# Reviewing an antibody Fv against an actinomycete nucleotidyl transferase domain protein

The binder covered a patch of helices and adjoining loops on a polymerase nucleotidyl transferase domain-containing protein from Actinomycetes. This surface included an arginine-bearing helix near the N-terminus, a second helix of mixed charge, and loops presenting proline, glycine, glutamine and methionine.

Target sequence: MSSTYSKRALERVRKHRKEIGDVLAKYGASNPRLFGSVAQGTARPGSDVDILLDLSDGGPGSRLSRLSGIRLELEELLQMPVDVAYDGLLKHGVSASARTQVIAL

Starting Fv: VH: QVQLVQSGAEVKKPGSSVKVSCKASGYDFDWSAISWVRQAPGQGLEYLGIIGLQYDLINYNEKFKGRVTITADKSTSTAYMELSSLRSEDTAVYYCARVFPRRPSLVSGINVWGQGTMVTVSS VL: DVVMTQSPLSLPVTLGQPASISCRSSQSLLDSRGDTNLYWFQQRPGQSPRRLIYKASNRASGVPDRFSGSGSGTDFTLKISRVEAEDVGVYYCMQAIQLPLTFGQGTKLEIK

Backbone model:
Amino acid sequence: MSSTYSKRALERVRKHRKEIGDVLAKYGASNPRLFGSVAQGTARPGSDVDILLDLSDGGPGSRLSRLSGIRLELEELLQMPVDVAYDGLLKHGVSASARTQVIAL
Amino acid sequence: QVQLVQSGAEVKKPGSSVKVSCKASGYDFDWSAISWVRQAPGQGLEYLGIIGLQYDLINYNEKFKGRVTITADKSTSTAYMELSSLRSEDTAVYYCARVFPRRPSLVSGINVWGQGTMVTVSS
Amino acid sequence: DVVMTQSPLSLPVTLGQPASISCRSSQSLLDSRGDTNLYWFQQRPGQSPRRLIYKASNRASGVPDRFSGSGSGTDFTLKISRVEAEDVGVYYCMQAIQLPLTFGQGTKLEIK
């Protein structure tokens, strides 16, 4: 069912769970959840690892700069393509099905 | 600790071939790509090519057209670069380097370098 | 191919003073994700290169904060706020927007 790439991507993300948490905390973010093709088991080589997170109001800098910083540091940590979203953006631009097929980290 | 460890120095005659190895450790070899870059004495850095296992990525600098072959062995986490029809101007230090391949860019840049392998081509 | 041009090629600097190295690309290094695919490397005498800056402005792990990168589009700068003796070496910029990977000519930094 799940692609080999999806299984290996998920395994790599789980291996680095603590380090991911540390990066998120630096930017006032929390509650990382995988969504998209890795979470669905349909990812192929080159697919992004899509991570949904919560952003606190009091974090350092603008929301866009924090998301950009998180993405860059997680790509550096995981050595995989990463995309990040926060839950507020999902209300305005991402399908409800993406929210129902998440894997909490 | 992420490391790229290369094979030892080589002295070759013109017209022969050289094959340099690059053994990776401390990370999942299959998740990245290995690029090869050379540096002639006192000169700058020159791209030779790249191999990426997960993305079926293989690319060669057209300057070396048909003289460079890059391969990899998953079971030993080792990449290889072979340069054929050697000339004296191929005398250089040859580096392997880890890259993070991604879309839309094919390559996200070099993040780890091997120690280099000196190849000397002389009569 | 993307042409990378560095200046100066030779940079003598007094200890403790700032240094600045320019890198220019023949086309924009900005991709569709908003990333700028420009990298800086330091090569100390007798050593392999090591990464200093990724994506134009981000310091690699273990790189002192006296190093900073800036710029966008086609014009980029590496700055060293206070040069130390250990900073002697050759500095290269590299683009990774497309293959082949291409490098600037290198800037040799030396102490006066």

All structures and binding effects described here were computed, not measured. Numbering runs sequentially along each chain and follows no antibody scheme. Binder residues are marked VH or VL, and unmarked residues belong to the target.

## VH F100Y/R103Y with VL Y54I

Compared with the starting design, these replacements produced about equivalent predicted binding. In CDR-H3, VH Phe100 had rested against Glu75, Gln79, Met80 and Pro81, whereas tyrosine kept only Gln79 and Met80. VH Tyr103 gained a backbone hydrogen bond with Gly46, and framework VL Ile54 settled against Leu72. Gains and losses may have cancelled, and the start remained the current lead.

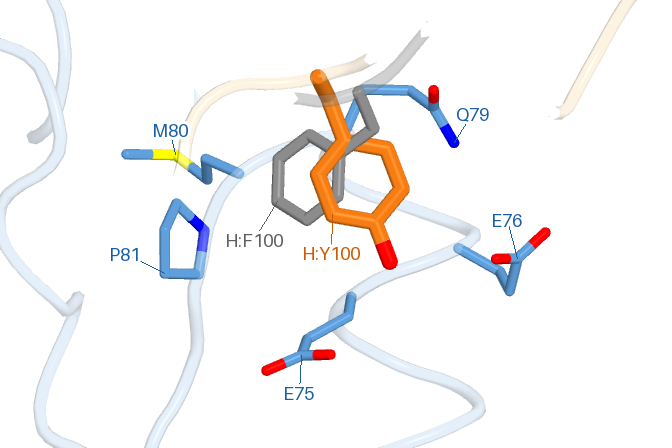
VH F100Y is shown near Glu75, Glu76, Gln79, Met80 and Pro81, with the old side chain gray, the new one orange and target residues blue. Throughout, dashed lines are the polar contacts of just the one model drawn; the text follows the consensus of the predictions, so the two can differ.

## VH Q54L

The Q54L candidate was expected to bind much as the current lead did. In CDR-H2, glutamine had grazed Tyr5, Arg8 and Pro45, while leucine lay against Pro45. The amide therefore seemed dispensable, but the nonpolar contact brought no clear advantage and was not kept.

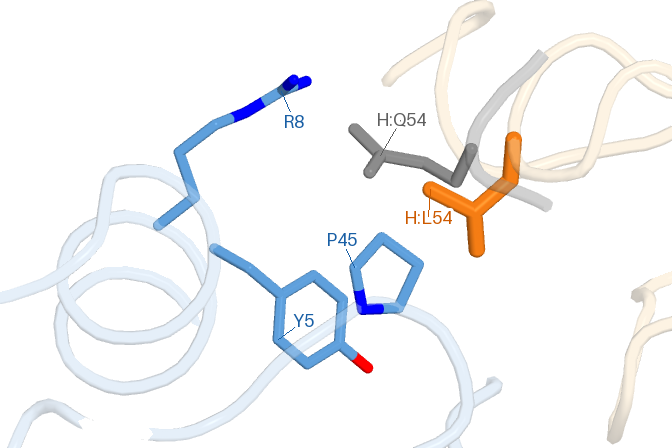
VH Q54L is shown beside Tyr5, Arg8 and Pro45.

## VH D30T/P101Y with VL R33N

When these replacements were introduced, the predicted complex was weaker. VH Asp30 had formed a salt bridge with Arg8, and VH Pro101 had skimmed Pro81. In CDR-L1, VL Arg33 had paired with Asp48 and Glu75 and hydrogen-bonded to the Val82 backbone. The candidate could not be placed reliably on the target, so lost charge pairing was only a plausible explanation.

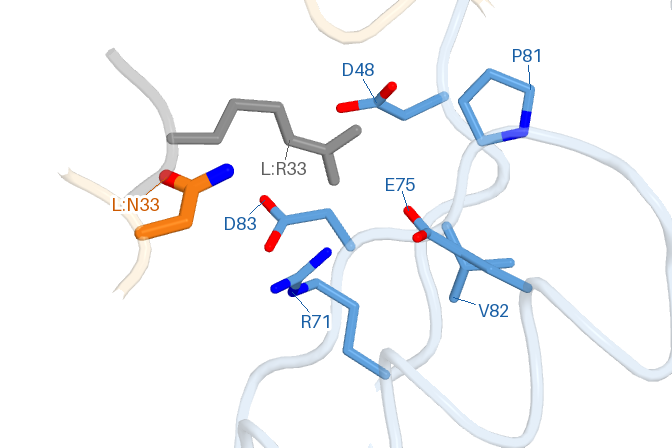
VL R33N is shown with Asp48, Arg71, Glu75 and Val82.

## VH P101L/R102A

Predicted binding after P101L/R102A was better than that of the current lead. Both original CDR-H3 residues had only brushed Pro81. VH Ala102 still did, VH Leu101 had no stable partner, and VL Arg33 lost its salt bridge to Asp48. The contacts did not explain the gain, though removing a proline may have let the loop relax. This candidate became the current lead.

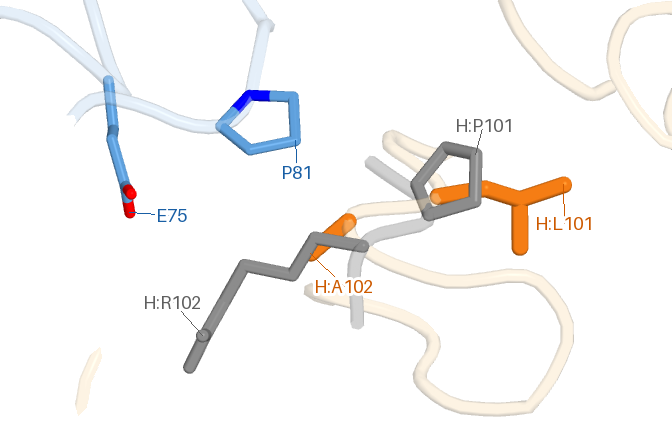
VH P101L/R102A is shown near Glu75 and Pro81.

## VH W31F/F100Y with VL D35Y

With these replacements in place, the modelled binder underperformed the current lead. In CDR-H1, VH Trp31 had covered Tyr5, Arg8 and Met80, but the smaller phenylalanine missed Met80. VL Tyr35 exchanged the aspartate's salt bridge to Arg71 for a hydrogen bond, and VH Asp28 lost Arg12. New hydrogen bonds from VH Tyr100 to the Met80 backbone and from VL Tyr35 to the Leu72 backbone apparently did not compensate.

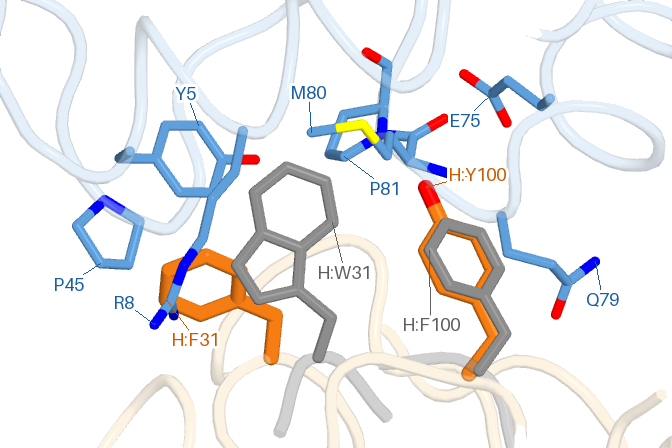
VH W31F/F100Y is shown with Tyr5, Arg8, Gln79, Met80 and Pro81.

## VH W31S/Y55P with VL R33Y

With this set, the binder was expected to bind far less avidly, and no dependable bound arrangement emerged. The replacements removed the large ring of VH Trp31, the VH Tyr55 side chain lying over Pro45 and Gly46, and the VL Arg33 charge facing Glu75. Any of these losses could have contributed, as could a proline constraining CDR-H2.

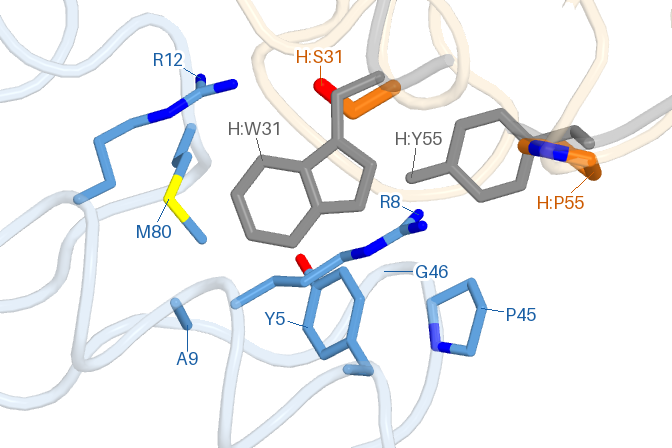
VH W31S/Y55P is laid onto the earlier design's pose, near Tyr5, Arg8, Pro45, Gly46 and Met80.

## VH W31F/F100Y/N111D

Relative to the current lead, W31F/F100Y/N111D produced looser predicted binding. VH Phe31 again missed Met80, and VH Tyr100 retained only Gln79. In CDR-H3, VH Asn111 had hydrogen-bonded to Gln79, but aspartate, which lacks the amide donor, hardly reached it. The hold on this target loop seemed to suffer, although no single replacement could be blamed.

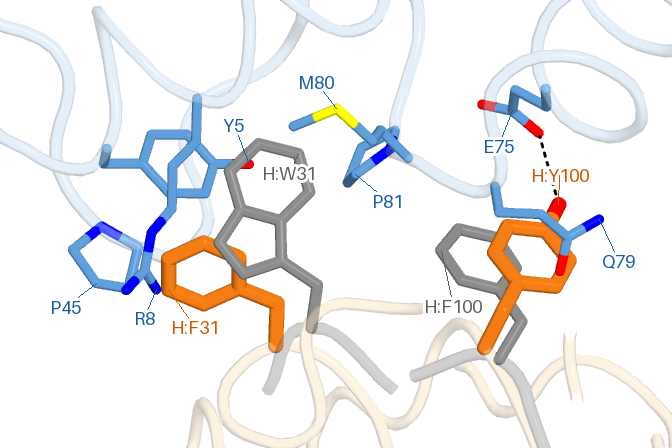
VH W31F/F100Y is shown among Tyr5, Arg8, Glu75, Gln79, Met80 and Pro81.

## VH Y55A/F100W/S105N

The Y55A/F100W/S105N candidate was predicted to bind more avidly than the current lead, and it took over that role. VH Trp100 kept Gln79, Met80 and Pro81 and extended to Glu75. Nearby, VH Leu101 met Pro81, VH Arg98 hydrogen-bonded to Gln79, and VH Arg103 to the Gly46 backbone. VH Ala55 gave up the tyrosine's contacts with Pro45 and Gly46, while VH position 105 had no lasting contact before or after. The broader indole was a likely contributor, though it was not tested alone.

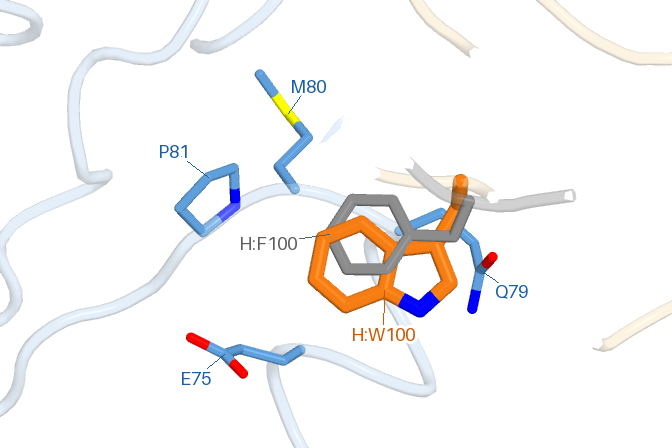
VH F100W is shown against Glu75, Gln79, Met80 and Pro81.

## VL D35S

When D35S was introduced into CDR-L1, the computed complex was weaker. Serine reduced the salt bridge with Arg71 to a hydrogen bond. It also removed a negative charge near Glu75, and VL Arg33 regained the Val82 backbone, so the lost ion pair seemed worth more than those benefits.

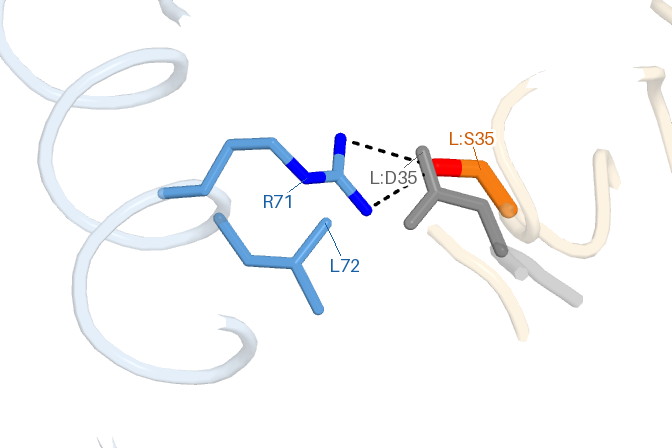
VL D35S is shown beside Arg71 and Leu72.

## VH N111G

Modelled binding after N111G was worse than that of the current lead. The hydrogen bond to Gln79 vanished, the binder shifted, and VH Trp100 lost Glu75 and Pro81. New contacts from VH Asp30 to Arg8 and VH Trp31 to Ala9 did not rescue it. The asparagine probably helped hold CDR-H3 in register.

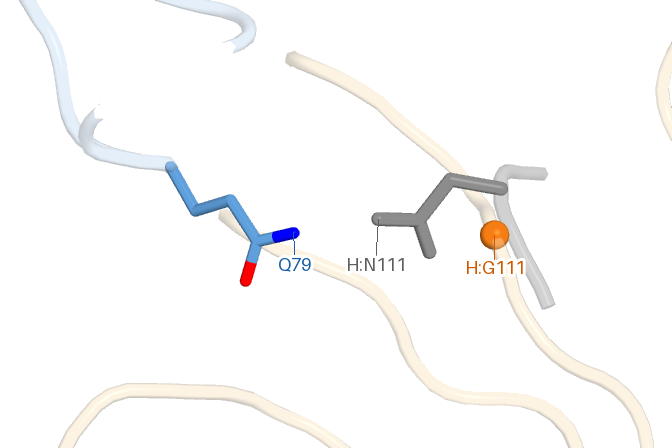
VH N111G is shown beside Gln79.

## VH Q54S

With Q54S in place, the binder was predicted to underperform the current lead. VH Gln54 by now rested on Pro45, which serine scarcely reached. VH Leu101 also lost Pro81, and CDR-H1 contacts rearranged. Since leucine had been tolerated in an earlier background, reach seemed to matter more here than polarity.

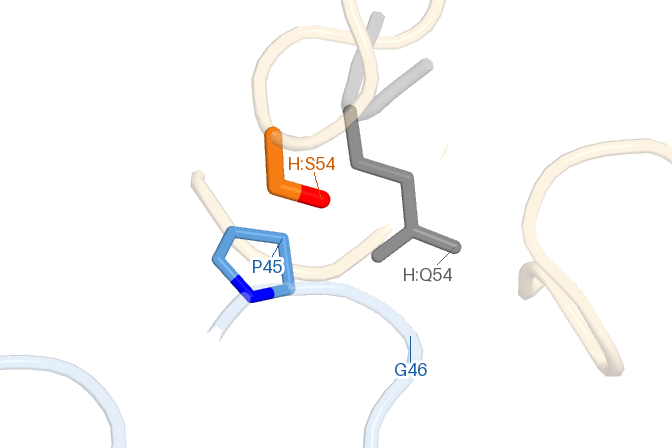
VH Q54S is shown near Pro45 and Gly46.

## VH W100F/A102L with VL L101Y

With these replacements, the binder was expected to bind less avidly. VH Phe100 held Gln79 and Met80 but released Glu75 and Pro81, which VH Leu102 only grazed. VL position 101 in CDR-L3 stayed out of steady contact, while VH Arg103 gained a salt bridge with Asp48. The result was consistent with a preference for the larger ring, without isolating it.

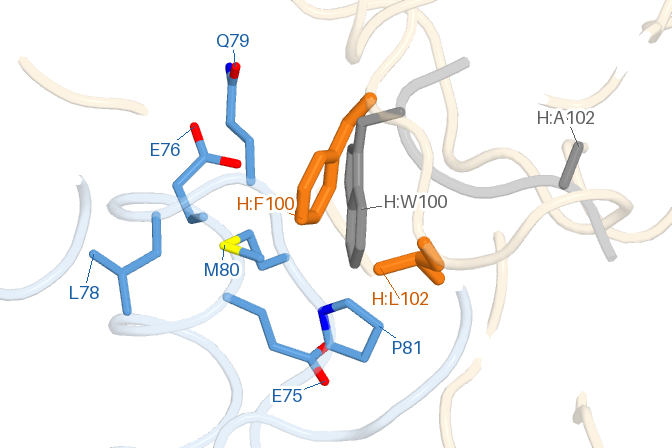
VH W100F/A102L is shown with Glu75, Gln79, Met80 and Pro81.

## VH D28S/L101D/R103S

Against the current lead, D28S/L101D/R103S produced far looser predicted binding. VH Asp28 in CDR-H1 had formed salt bridges with Arg8 and Arg12, which neutral serine could not supply. VH Asp101 lost the leucine's nonpolar contact with Pro81, VH Ser103 lost the hydrogen bond to Gly46, and the binder moved. These effects could not be separated.

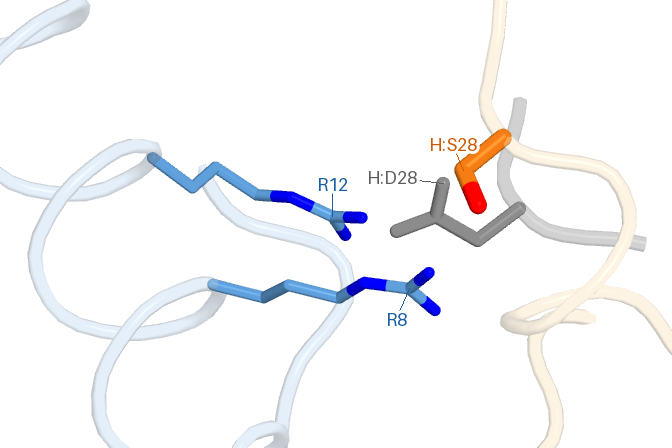
VH D28S is shown with Arg8 and Arg12.

## VL D35E

The D35E candidate was predicted to bind far less avidly than the current lead. Glutamate preserved the Arg71 salt bridge, remained near Glu75 and added contact with Leu72. Elsewhere, VH Asp28 lost Arg12 and VH Trp31 traded Thr4 for Met80. The contacts did not account for so large a drop, though the extra methylene may have upset the spacing in this charged cluster.

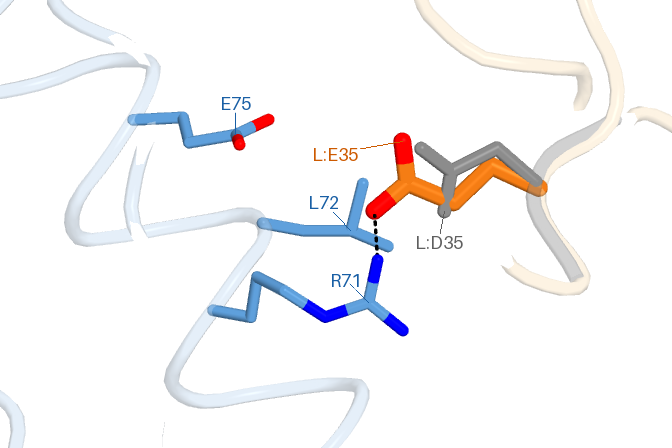
VL D35E is shown among Arg71, Leu72 and Glu75.

## VH R103G

When R103G was introduced, the predicted complex was tighter, and the candidate became the current lead. Glycine surrendered the hydrogen bond to the Gly46 backbone, but VH Trp31 left Thr4 and spread across Ala9, Arg12 and Met80. VH Asp28 lost Arg12 and VH Leu101 lost Pro81, so neither contact appeared essential. A small, flexible residue in CDR-H3 may have let the binder seat better.

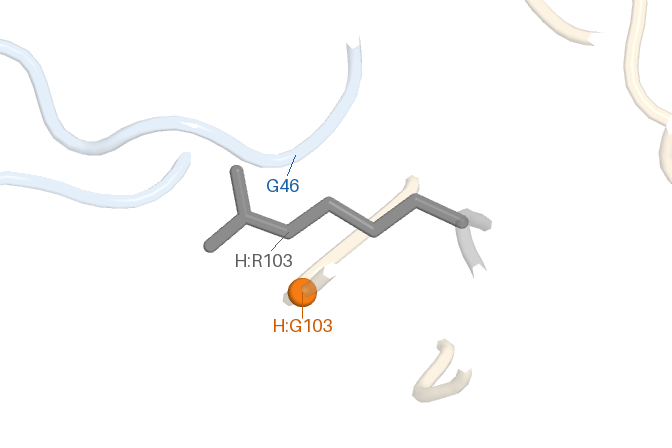
VH R103G is shown near Gly46, with the old binder laid onto the new pose.

## VH W100S/G103K

Computed binding after W100S/G103K was far worse than that of the current lead. VH Ser100 offered a hydrogen bond to Gln79 in place of the indole's broad coverage of Glu75, Gln79, Met80 and Pro81. VH Lys103 formed a salt bridge with Asp48. These polar contacts apparently could not make up for losing the aromatic surface, the glycine, or both.

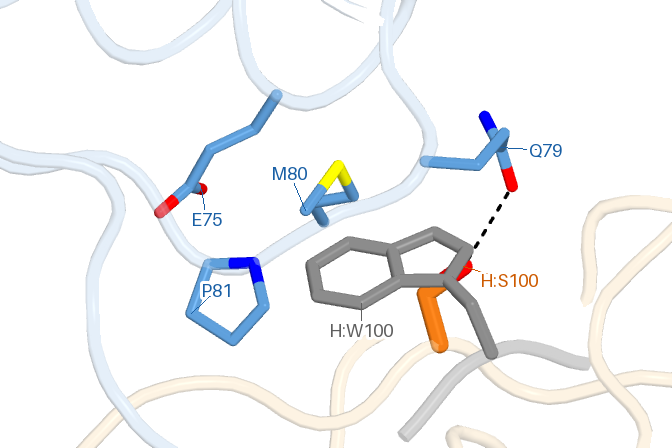
VH W100S is shown with Glu75, Gln79, Met80 and Pro81.

## VH Y55A/F100W/P101L/R102A/R103G/S105N in review

The best design carried these VH replacements with an unchanged VL. It was predicted to bind far better than the start, with a confidently modelled interface.

Final Fv: VH: QVQLVQSGAEVKKPGSSVKVSCKASGYDFDWSAISWVRQAPGQGLEYLGIIGLQADLINYNEKFKGRVTITADKSTSTAYMELSSLRSEDTAVYYCARVWLAGPNLVSGINVWGQGTMVTVSS VL: DVVMTQSPLSLPVTLGQPASISCRSSQSLLDSRGDTNLYWFQQRPGQSPRRLIYKASNRASGVPDRFSGSGSGTDFTLKISRVEAEDVGVYYCMQAIQLPLTFGQGTKLEIK

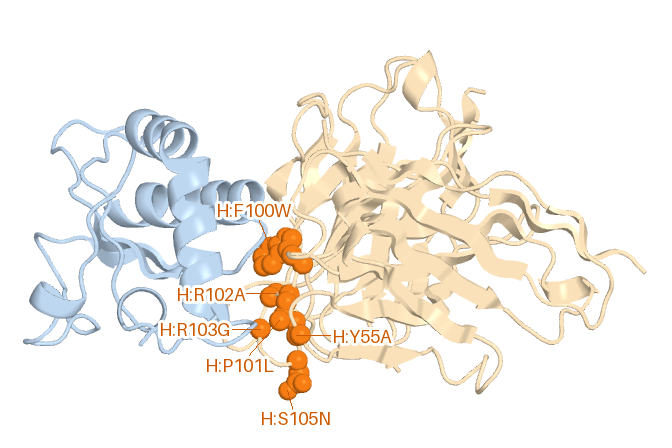
The whole final complex is shown with the target pale blue, the binder pale orange and side chains that differ from the start as orange spheres.

The predictions favored large aromatic side chains at VH positions 31 and 100. VH Trp31 spanned the N-terminal helix and Met80, while VH Trp100 covered Glu75 and Gln79 through Pro81. Beside them, VH Arg98 and the amide of VH Asn111 hydrogen-bonded to Gln79. Complementary charges surrounded this core: VH Asp28 faced Arg8, VL Asp35 faced Arg71, VL Arg33 faced Asp48 and Glu75, VL Lys55 faced Glu75, and VL Arg51 faced Glu76.

Near Pro45 and Gly46, the models favored glycine at VH position 103, accommodated nonpolar VH Ala55 and VH Leu101, and preferred a side chain longer than serine at VH position 54. They argued against removing the VH Asn111 side chain and against neutralizing or lengthening VL Asp35. Every combination that shrank either tryptophan or replaced VL Arg33 or VH Asp28 was also predicted to bind worse, even where new polar contacts formed.